# Minibinder design against a Geobacter lipoprotein

Target, a lipoprotein from Geobacter: MRKGLSAIVVGIALLGLDPCLPSDGVRGESGGGIIVPGQRIERFSIGDPAPDNRTLRTIRKSKGIGITTAGGIIGRITVSSPRYEVERNRLKAGATLAEVLRFYGRGEKTMKGSVIVLTYADQGVEFVIDPADERVRSITVFRPVVQKPSAEQYRKLYEHREKLKAK

Starting binder: SKEPIMLWAEAGLSREERLRKWFSMVDENGAEKFAAIWMDGEEAKSKEFKSKKELKKFIKKMYSLGYTNILLVPMD

In silico complex, binder last:
């Protein structure tokens, strides 16, 4: 059943569809629909000099690509249209939570207002998920963050090692 | 006496690349028997393996469950 909502029409404010693209006609129309976790969406790369605000606004309106900057640098890139797919696994807006977990495993899950945010910091990718239907509303890429043990975790792991060796 | 290996998730590797790197570290260590130690909440837990093959299966499983910090201890 299609309410025009899984992404499509009105829909556009709804569930992550881009108003200028009612979902299925124009994948790749403006240079492809590739999300590369931790690196880029399309030609916009994390760490590159940010375009000026007028250009950022144009990119959001024409391509449905949201760019967040810090200090003049592209820091986060977000899409809500299903025309953009993650490289290799093809995850996109509208994918189920189960599909995300199958490819990425357990991530850091938080609740923010009315949505679930599922973050994979070492990969530099994050999924906003609508709890009502458990489908991806948006996908964001950012610079990956290393995941080392804390000092306390290091201590406990090595203490356990000493117990094993003592036997 | 071979040194322990501390696995962690460095930034910027795909999951497949990370697993290949972790498996290479195990192979380069030279031990055949290992214990794996990980944090389960506040408590360290461990499991012993008699072969690298079984250890690698465990590492892959634990990574899929979100564990990115595992201490590997040669037991040869």
């Amino acid at each position: 059943m299609r309410k025009g909502l899984s992404a499509i029409v009105v829909g556009i404010a709804l569930l992550g569809l881009d108003p200028c693209l009612p979902s299925d006609g124009v994948r790749g129309e403006s240079g492809g629909g590739i999300i590369v976790p931790g690196q880029r969406i399309e030609r916009f790369s994390i760490g590159d000099p940010a375009p000026d605000n007028r250009t950022l606004r144009t990119i959001r309106k024409s391509k449905g690509i949201g760019i967040t900057t810090a200090g003049g640098i592209i820091g986060r890139i977000t899409v809500s249209s299903p025309r953009y797919e993650v490289e290799r696994n093809r995850l996109k807006a509208g994918a189920t939570l189960a599909e995300v977990l199958r490819f990425y495993g357990r991530g850091e899950k938080t609740m923010k207002g009315s949505v679930i945010v599922l973050t994979y910091a070492d990969q530099g990718v994050e999924f906003v998920i609508d709890p009502a239907d458990e489908r991806v509303r948006s996908i964001t890429v950012f610079r990956p963050v290393v995941q080392k043990p804390s000092a306390e975790q290091y201590r406990k792991l090595y203490e356990h090692r000493e117990k094993l060796k003592a036997k | 006496s071979k040194e322990p290996i501390m696995l962690w998730a460095e930034a910027g590797l795909s999951r497949e690349e990370r697993l290949r790197k972790w498996f290479s570290m195990v192979d380069e260590n030279g031990a055949e028997k290992f214990a794996a130690i990980w944090m389960d909440g506040e408590e360290a837990k461990s499991k012993e393996f008699k072969s690298k093959k079984e250890l690698k299966k465990f590492i892959k499983k634990m990574y899929s469950l979100g564990y990115t910090n595992i201490l590997l201890v040669p037991m040869d």

All structures and changes in binding described here are computed, and none is confirmed by measurement.

## The first loop and the last strand

The first mutant changes W to Y at binder position 8 and R to Q at position 18. W8, in the first loop, lies against target V146 and K148, while R18, in the first helix, forms a salt bridge with target D122. The mutant is a better predicted binder and becomes the parent. Y8 keeps both neighbors and Q18 makes no lasting contact, suggesting that a smaller ring suffices and the salt bridge is dispensable.

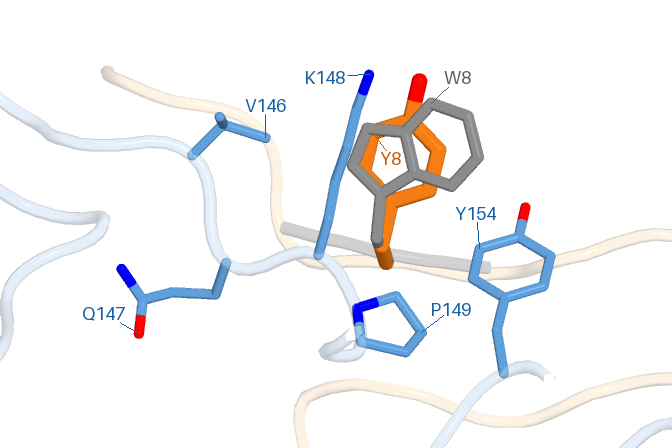
W to Y at position 8 beside target V146 and K148, with the old side chain gray, the new one orange and target residues blue. The close-ups each come from a single predicted structure, whose polar contacts are dashed; the description keeps to bonds found in a majority of the models.

Next come S to T at position 14 and V to E at position 73. Loop residue S14 grazes target Q123, and V73, on the last strand, rests on target R161. The calculation favors the pair, and both are carried forward. T14 stays peripheral, but E73 forms a salt bridge with R161 and reaches target K165. An acid plausibly suits this basic patch, though its contribution is not isolated.

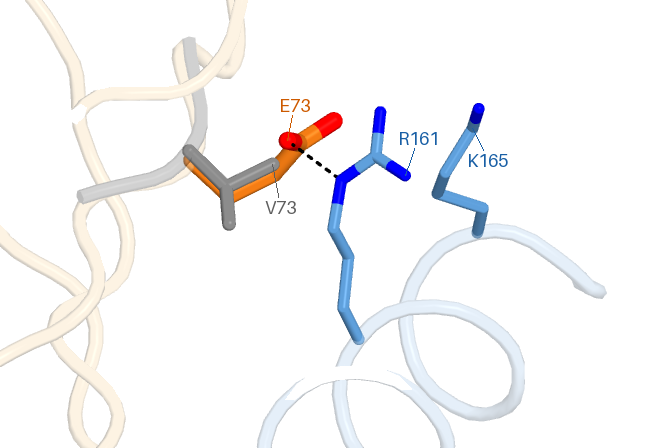
V to E at position 73, with target R161 and K165.

## Loops along the target's P144 to K156 stretch

One mutant combines E to Q at position 42 with N to R at position 69. E42 holds target K156 by a salt bridge and a backbone hydrogen bond; N69 bonds to the backbone of target Q147 and touches P149. It scores below the parent. R69 adds hydrogen bonds to target K148 and Q153, but neutral Q42 gives up the salt bridge, which may outweigh them.

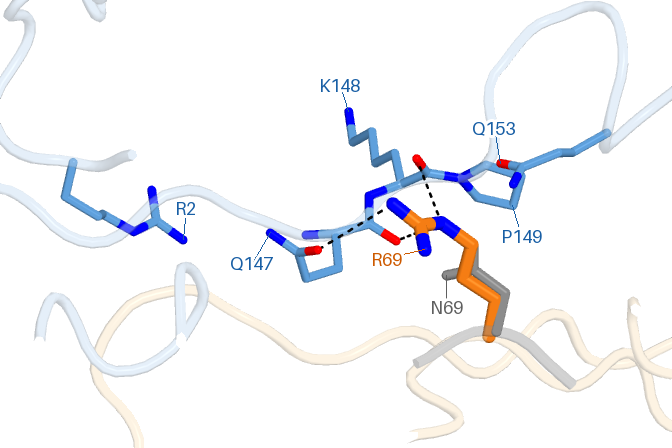
N to R at position 69, with target Q147, K148, P149 and Q153.

N to R at position 69 is then paired with S to M at position 64, in the second helix, where S64 shares a backbone hydrogen bond with target R106. This is predicted to impair binding. R69 again spreads along target Q147 to P149, while M64 only skims the surface and loses the backbone bond. The arginine's extra contacts are evidently not enough here.

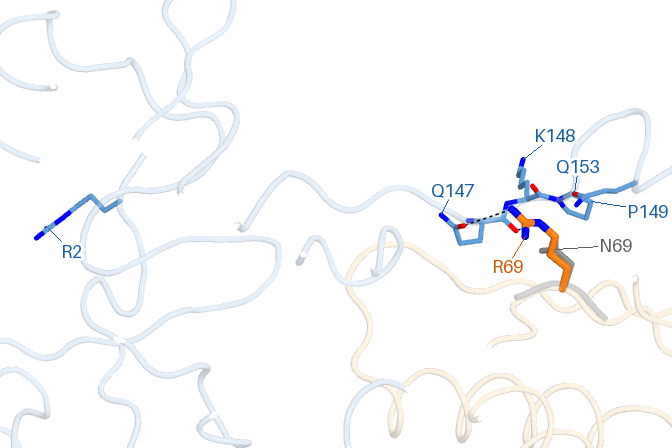
N to R at position 69, beside target Q147 to P149.

The next mutations are A to P at position 11 and E to D at position 42. A11 nestles against target P144, V145 and V146, and E42 pairs with target K156. The mutant is a far poorer predicted binder. P11 keeps the same neighbors, but the shorter D42 loses the salt bridge. That loss, or proline constraining the loop, could be responsible.

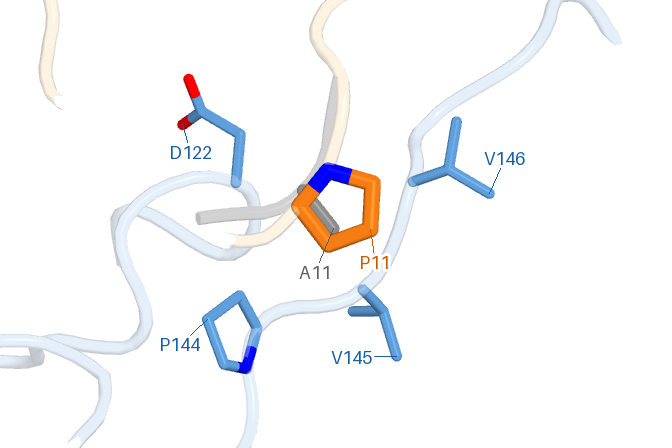
A to P at position 11, with target P144, V145 and V146.

## The sheet against the target's helix

M to L at position 6 accompanies A to L at position 44, both on strands. M6 contacts target P149, Y154 and L157, and A44 packs against and backbone-bonds to target H160. The calculation disfavors the pair. L6 no longer reaches L157, while L44 adds contact with target K156 but loses the H160 bond. Branched leucine may fit less well at either site.

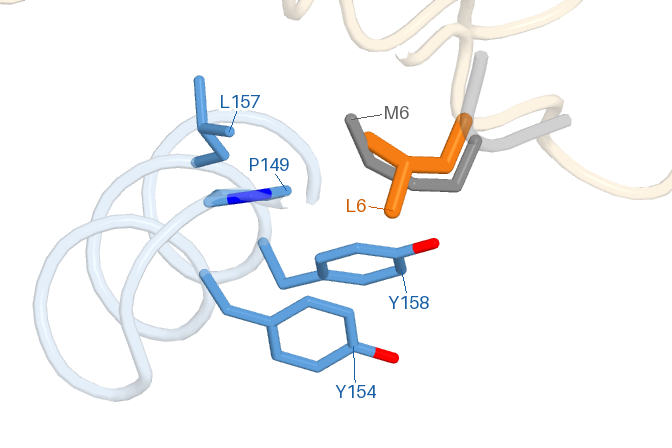
M to L at position 6, with target P149, Y154 and L157.

Another mutant has M to Q at position 39 and N to L at position 69. M39, on the second strand, covers target Q153, K156 and L157, and N69 bonds to the target's Q147 backbone. The changes are predicted to destabilize the complex greatly. Polar Q39 hardly engages the helix, and L69 touches Q153 and L157 but has no side-chain hydrogen bond donor. Both losses probably matter.

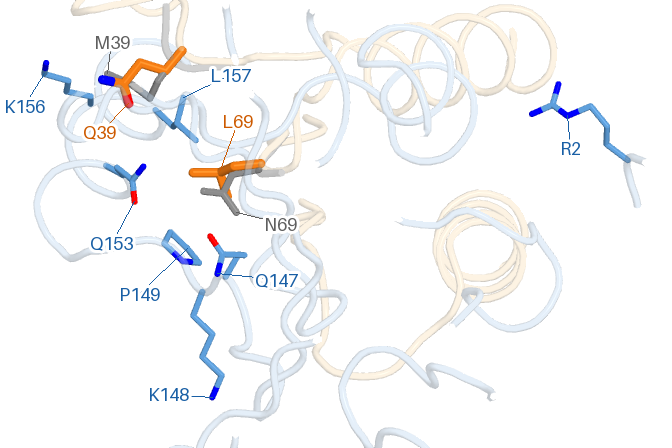
N to L at position 69 and M to Q at position 39, with target Q147, Q153 and L157.

## Around target D122 and Q123

A to S at position 11 comes with T to S at position 14. A11 sits on target P144 to V146, and T14 brushes target R88 and Q123. The mutant scores far below the parent. S11 loses V146, and S14 remains marginal. A hydroxyl may be unwelcome on this nonpolar patch, although such small contact changes hardly explain the size of the drop.

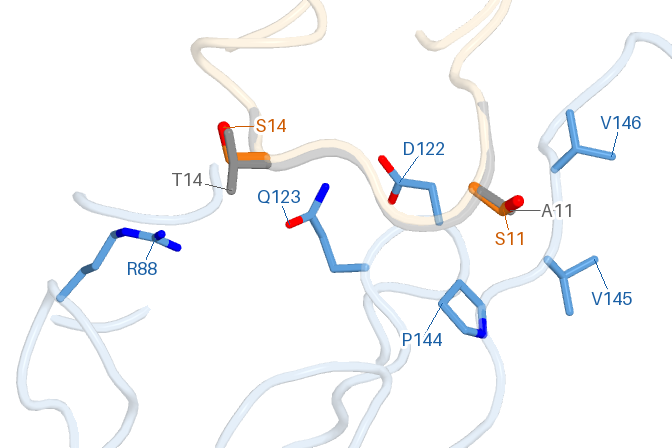
A to S at position 11 and T to S at position 14, with target Q123 and P144 to V146.

The following pair is E to Y at position 10 and E to T at position 16. E10 lightly touches target D122 and V146; E16, in the first helix, has no stable partner. The result is a poorer predicted binder. Neither new residue gains a hold, and binder Y63 and S64 lose their hydrogen bonds to target D122 and R106, so the effect may be indirect.

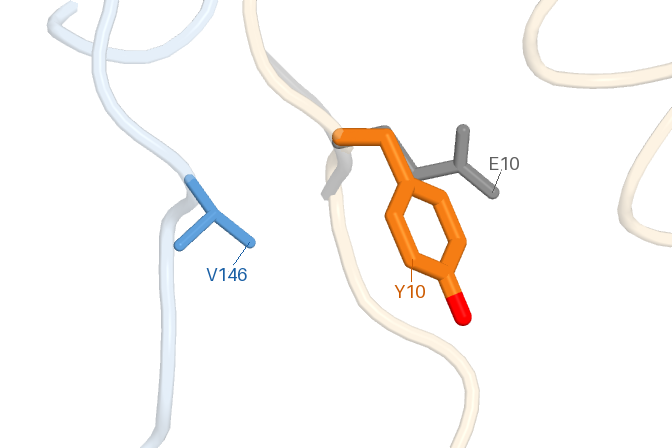
E to Y at position 10, near target V146.

Y to H at position 63 is tested with E to I at position 73. Y63, in the second helix, hydrogen-bonds to target D122, and E73 pairs with target R161. Predicted binding is essentially unchanged. H63 makes no steady contact, and I73 rests on R161 without a salt bridge. Neither polar interaction seems essential, though new contacts from binder L65 and Y67 to target R106 may compensate.

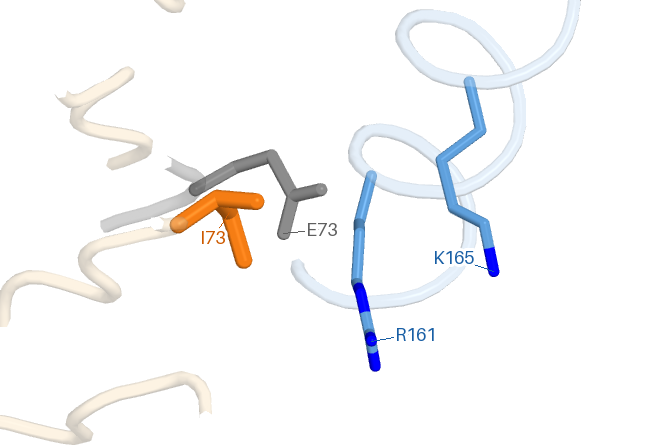
E to I at position 73, with target R161 and K165.

Next are A to H at position 9 and L to M at position 71. A9 lies against target D122 and Q147, bonding backbone to backbone with the latter; L71, on the last strand, contacts target L157, Y158 and R161. The calculation strongly disfavors this mutant. M71 keeps its neighbors, but H9 trades Q147 for a bond to target Q123, and binder G12 and L13 lose backbone bonds. The bulky ring probably displaces the loop.

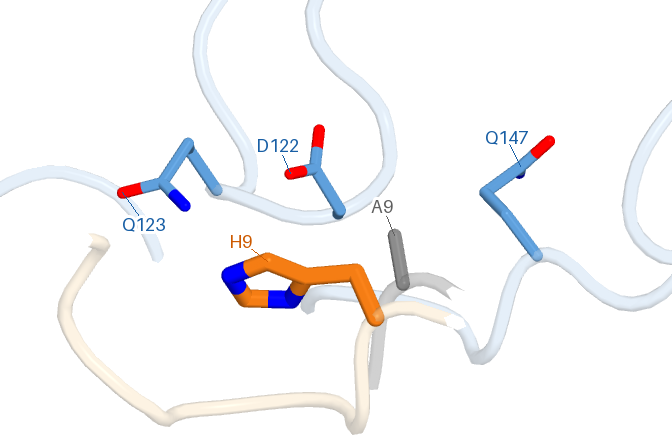
A to H at position 9, with target D122, Q123 and Q147.

## The target's Q147 and R106 loops

A triple mutant carries A to P at position 9, S to M at position 64 and N to R at position 69. In the parent, A9 and N69 both bond to the target's Q147 backbone, and S64 to that of R106. The combination is predicted to improve binding and becomes the parent. P9 and M64 retain those bonds, M64 adds contact with target G105, and R69 bonds to both Q147 and K148. The same mutations at 64 and 69 were disfavored without P9, so proline makes the difference, perhaps by stiffening the loop in its bound shape.

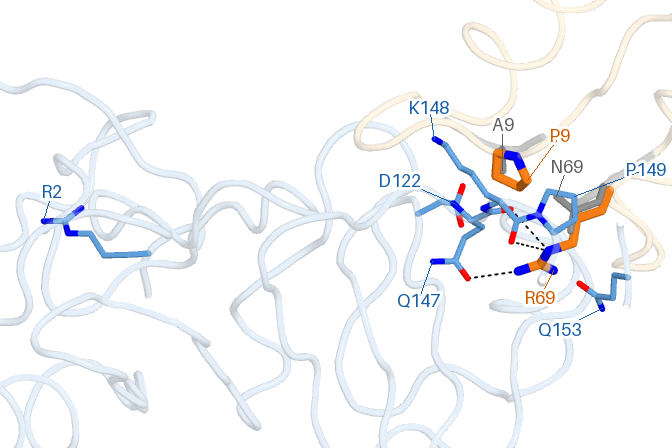
N to R at position 69 and A to P at position 9, with target D122, Q147 and K148.

A to E at position 11 is then combined with R to Q at position 69. A11 contacts target P144 and V145, while R69 grips target Q147 to P149. Predicted binding is severely impaired. E11 scarcely touches its patch, Q69 loses the K148 bond, and binder P9 lets go of Q147. A charge on that nonpolar surface is a likely contributor.

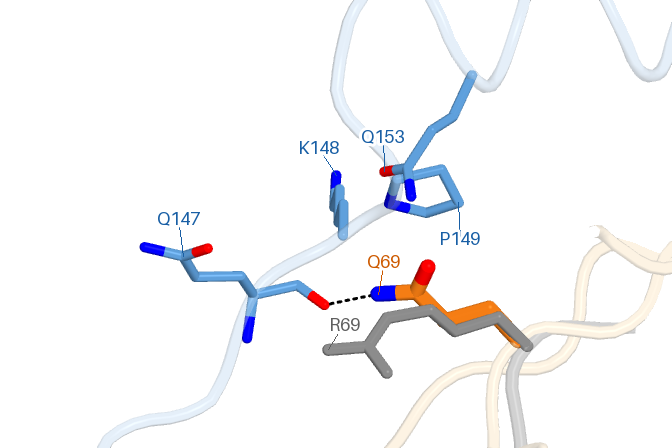
R to Q at position 69, with target Q147, K148 and P149.

Another pair is A to D at position 44 and M to L at position 64, where the parent touches target H160 and G105 respectively, with M64 also bonded to R106. The mutant scores below the parent. D44 gains a hydrogen bond to H160, but binder M39 and E42 each lose a contact, possibly through crowding. L64 keeps the R106 bond but misses G105.

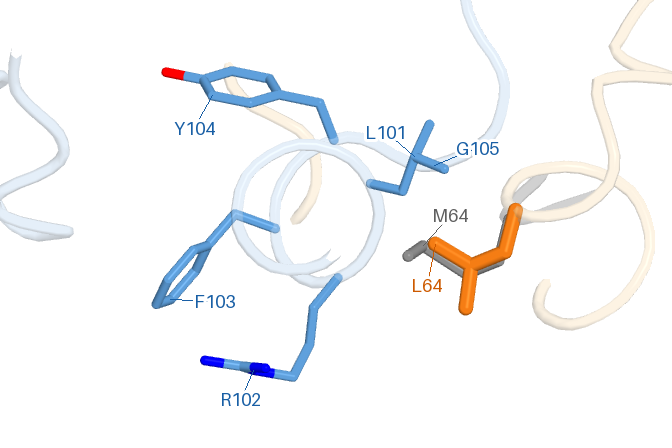
M to L at position 64, beside target L101 to G105.

E to A at position 10, K to E at position 45 and R to I at position 69 are made together. E10 skirts target D122 and V146, strand residue K45 grazes target H160, and R69 bonds to target Q147 and K148. This is a much poorer predicted binder. A10 and E45 stay peripheral, while I69 retains only target P149, making the lost hydrogen bonds the likeliest cause.

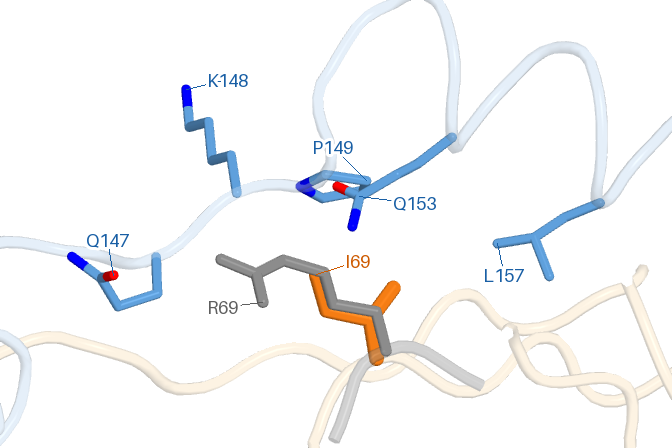
R to I at position 69, with target Q147, K148 and P149.

## What the target wants

The best design carries Y8, P9, T14, Q18, M64, R69 and E73. It scores far above the start, with a confidently modelled interface.

Final binder: SKEPIMLYPEAGLTREEQLRKWFSMVDENGAEKFAAIWMDGEEAKSKEFKSKKELKKFIKKMYMLGYTRILLEPMD

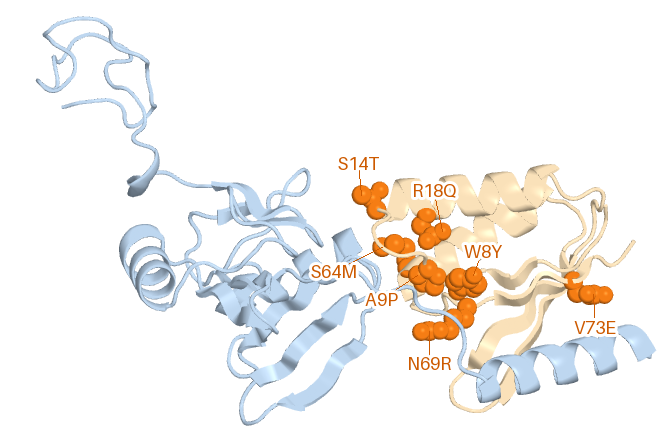
The final complex, target pale blue and binder pale orange, with side chains that differ from the start as orange spheres.

The predictions favor nonpolar binder residues M6, I37, M39 and L71 against the target helix around L157, with small A44 beside target H160. They favor glutamate at 42, long enough to pair with target K156; the acid at 73 appears optional.

On the target's P144 to P149 loop, they favor binder Y8, P9 and A11, plus a hydrogen bond donor at 69, where arginine is favored only in the company of P9. Backbone bonds from binder G12 to target D122, and from M64 and L65 to target R106, complete the interface.

Most mutations are tested only in combination, but the calculations argue against histidine at 9, replacing A11, enlarging A44, a polar residue at 39, a shorter or neutral one at 42, and a purely nonpolar one at 69.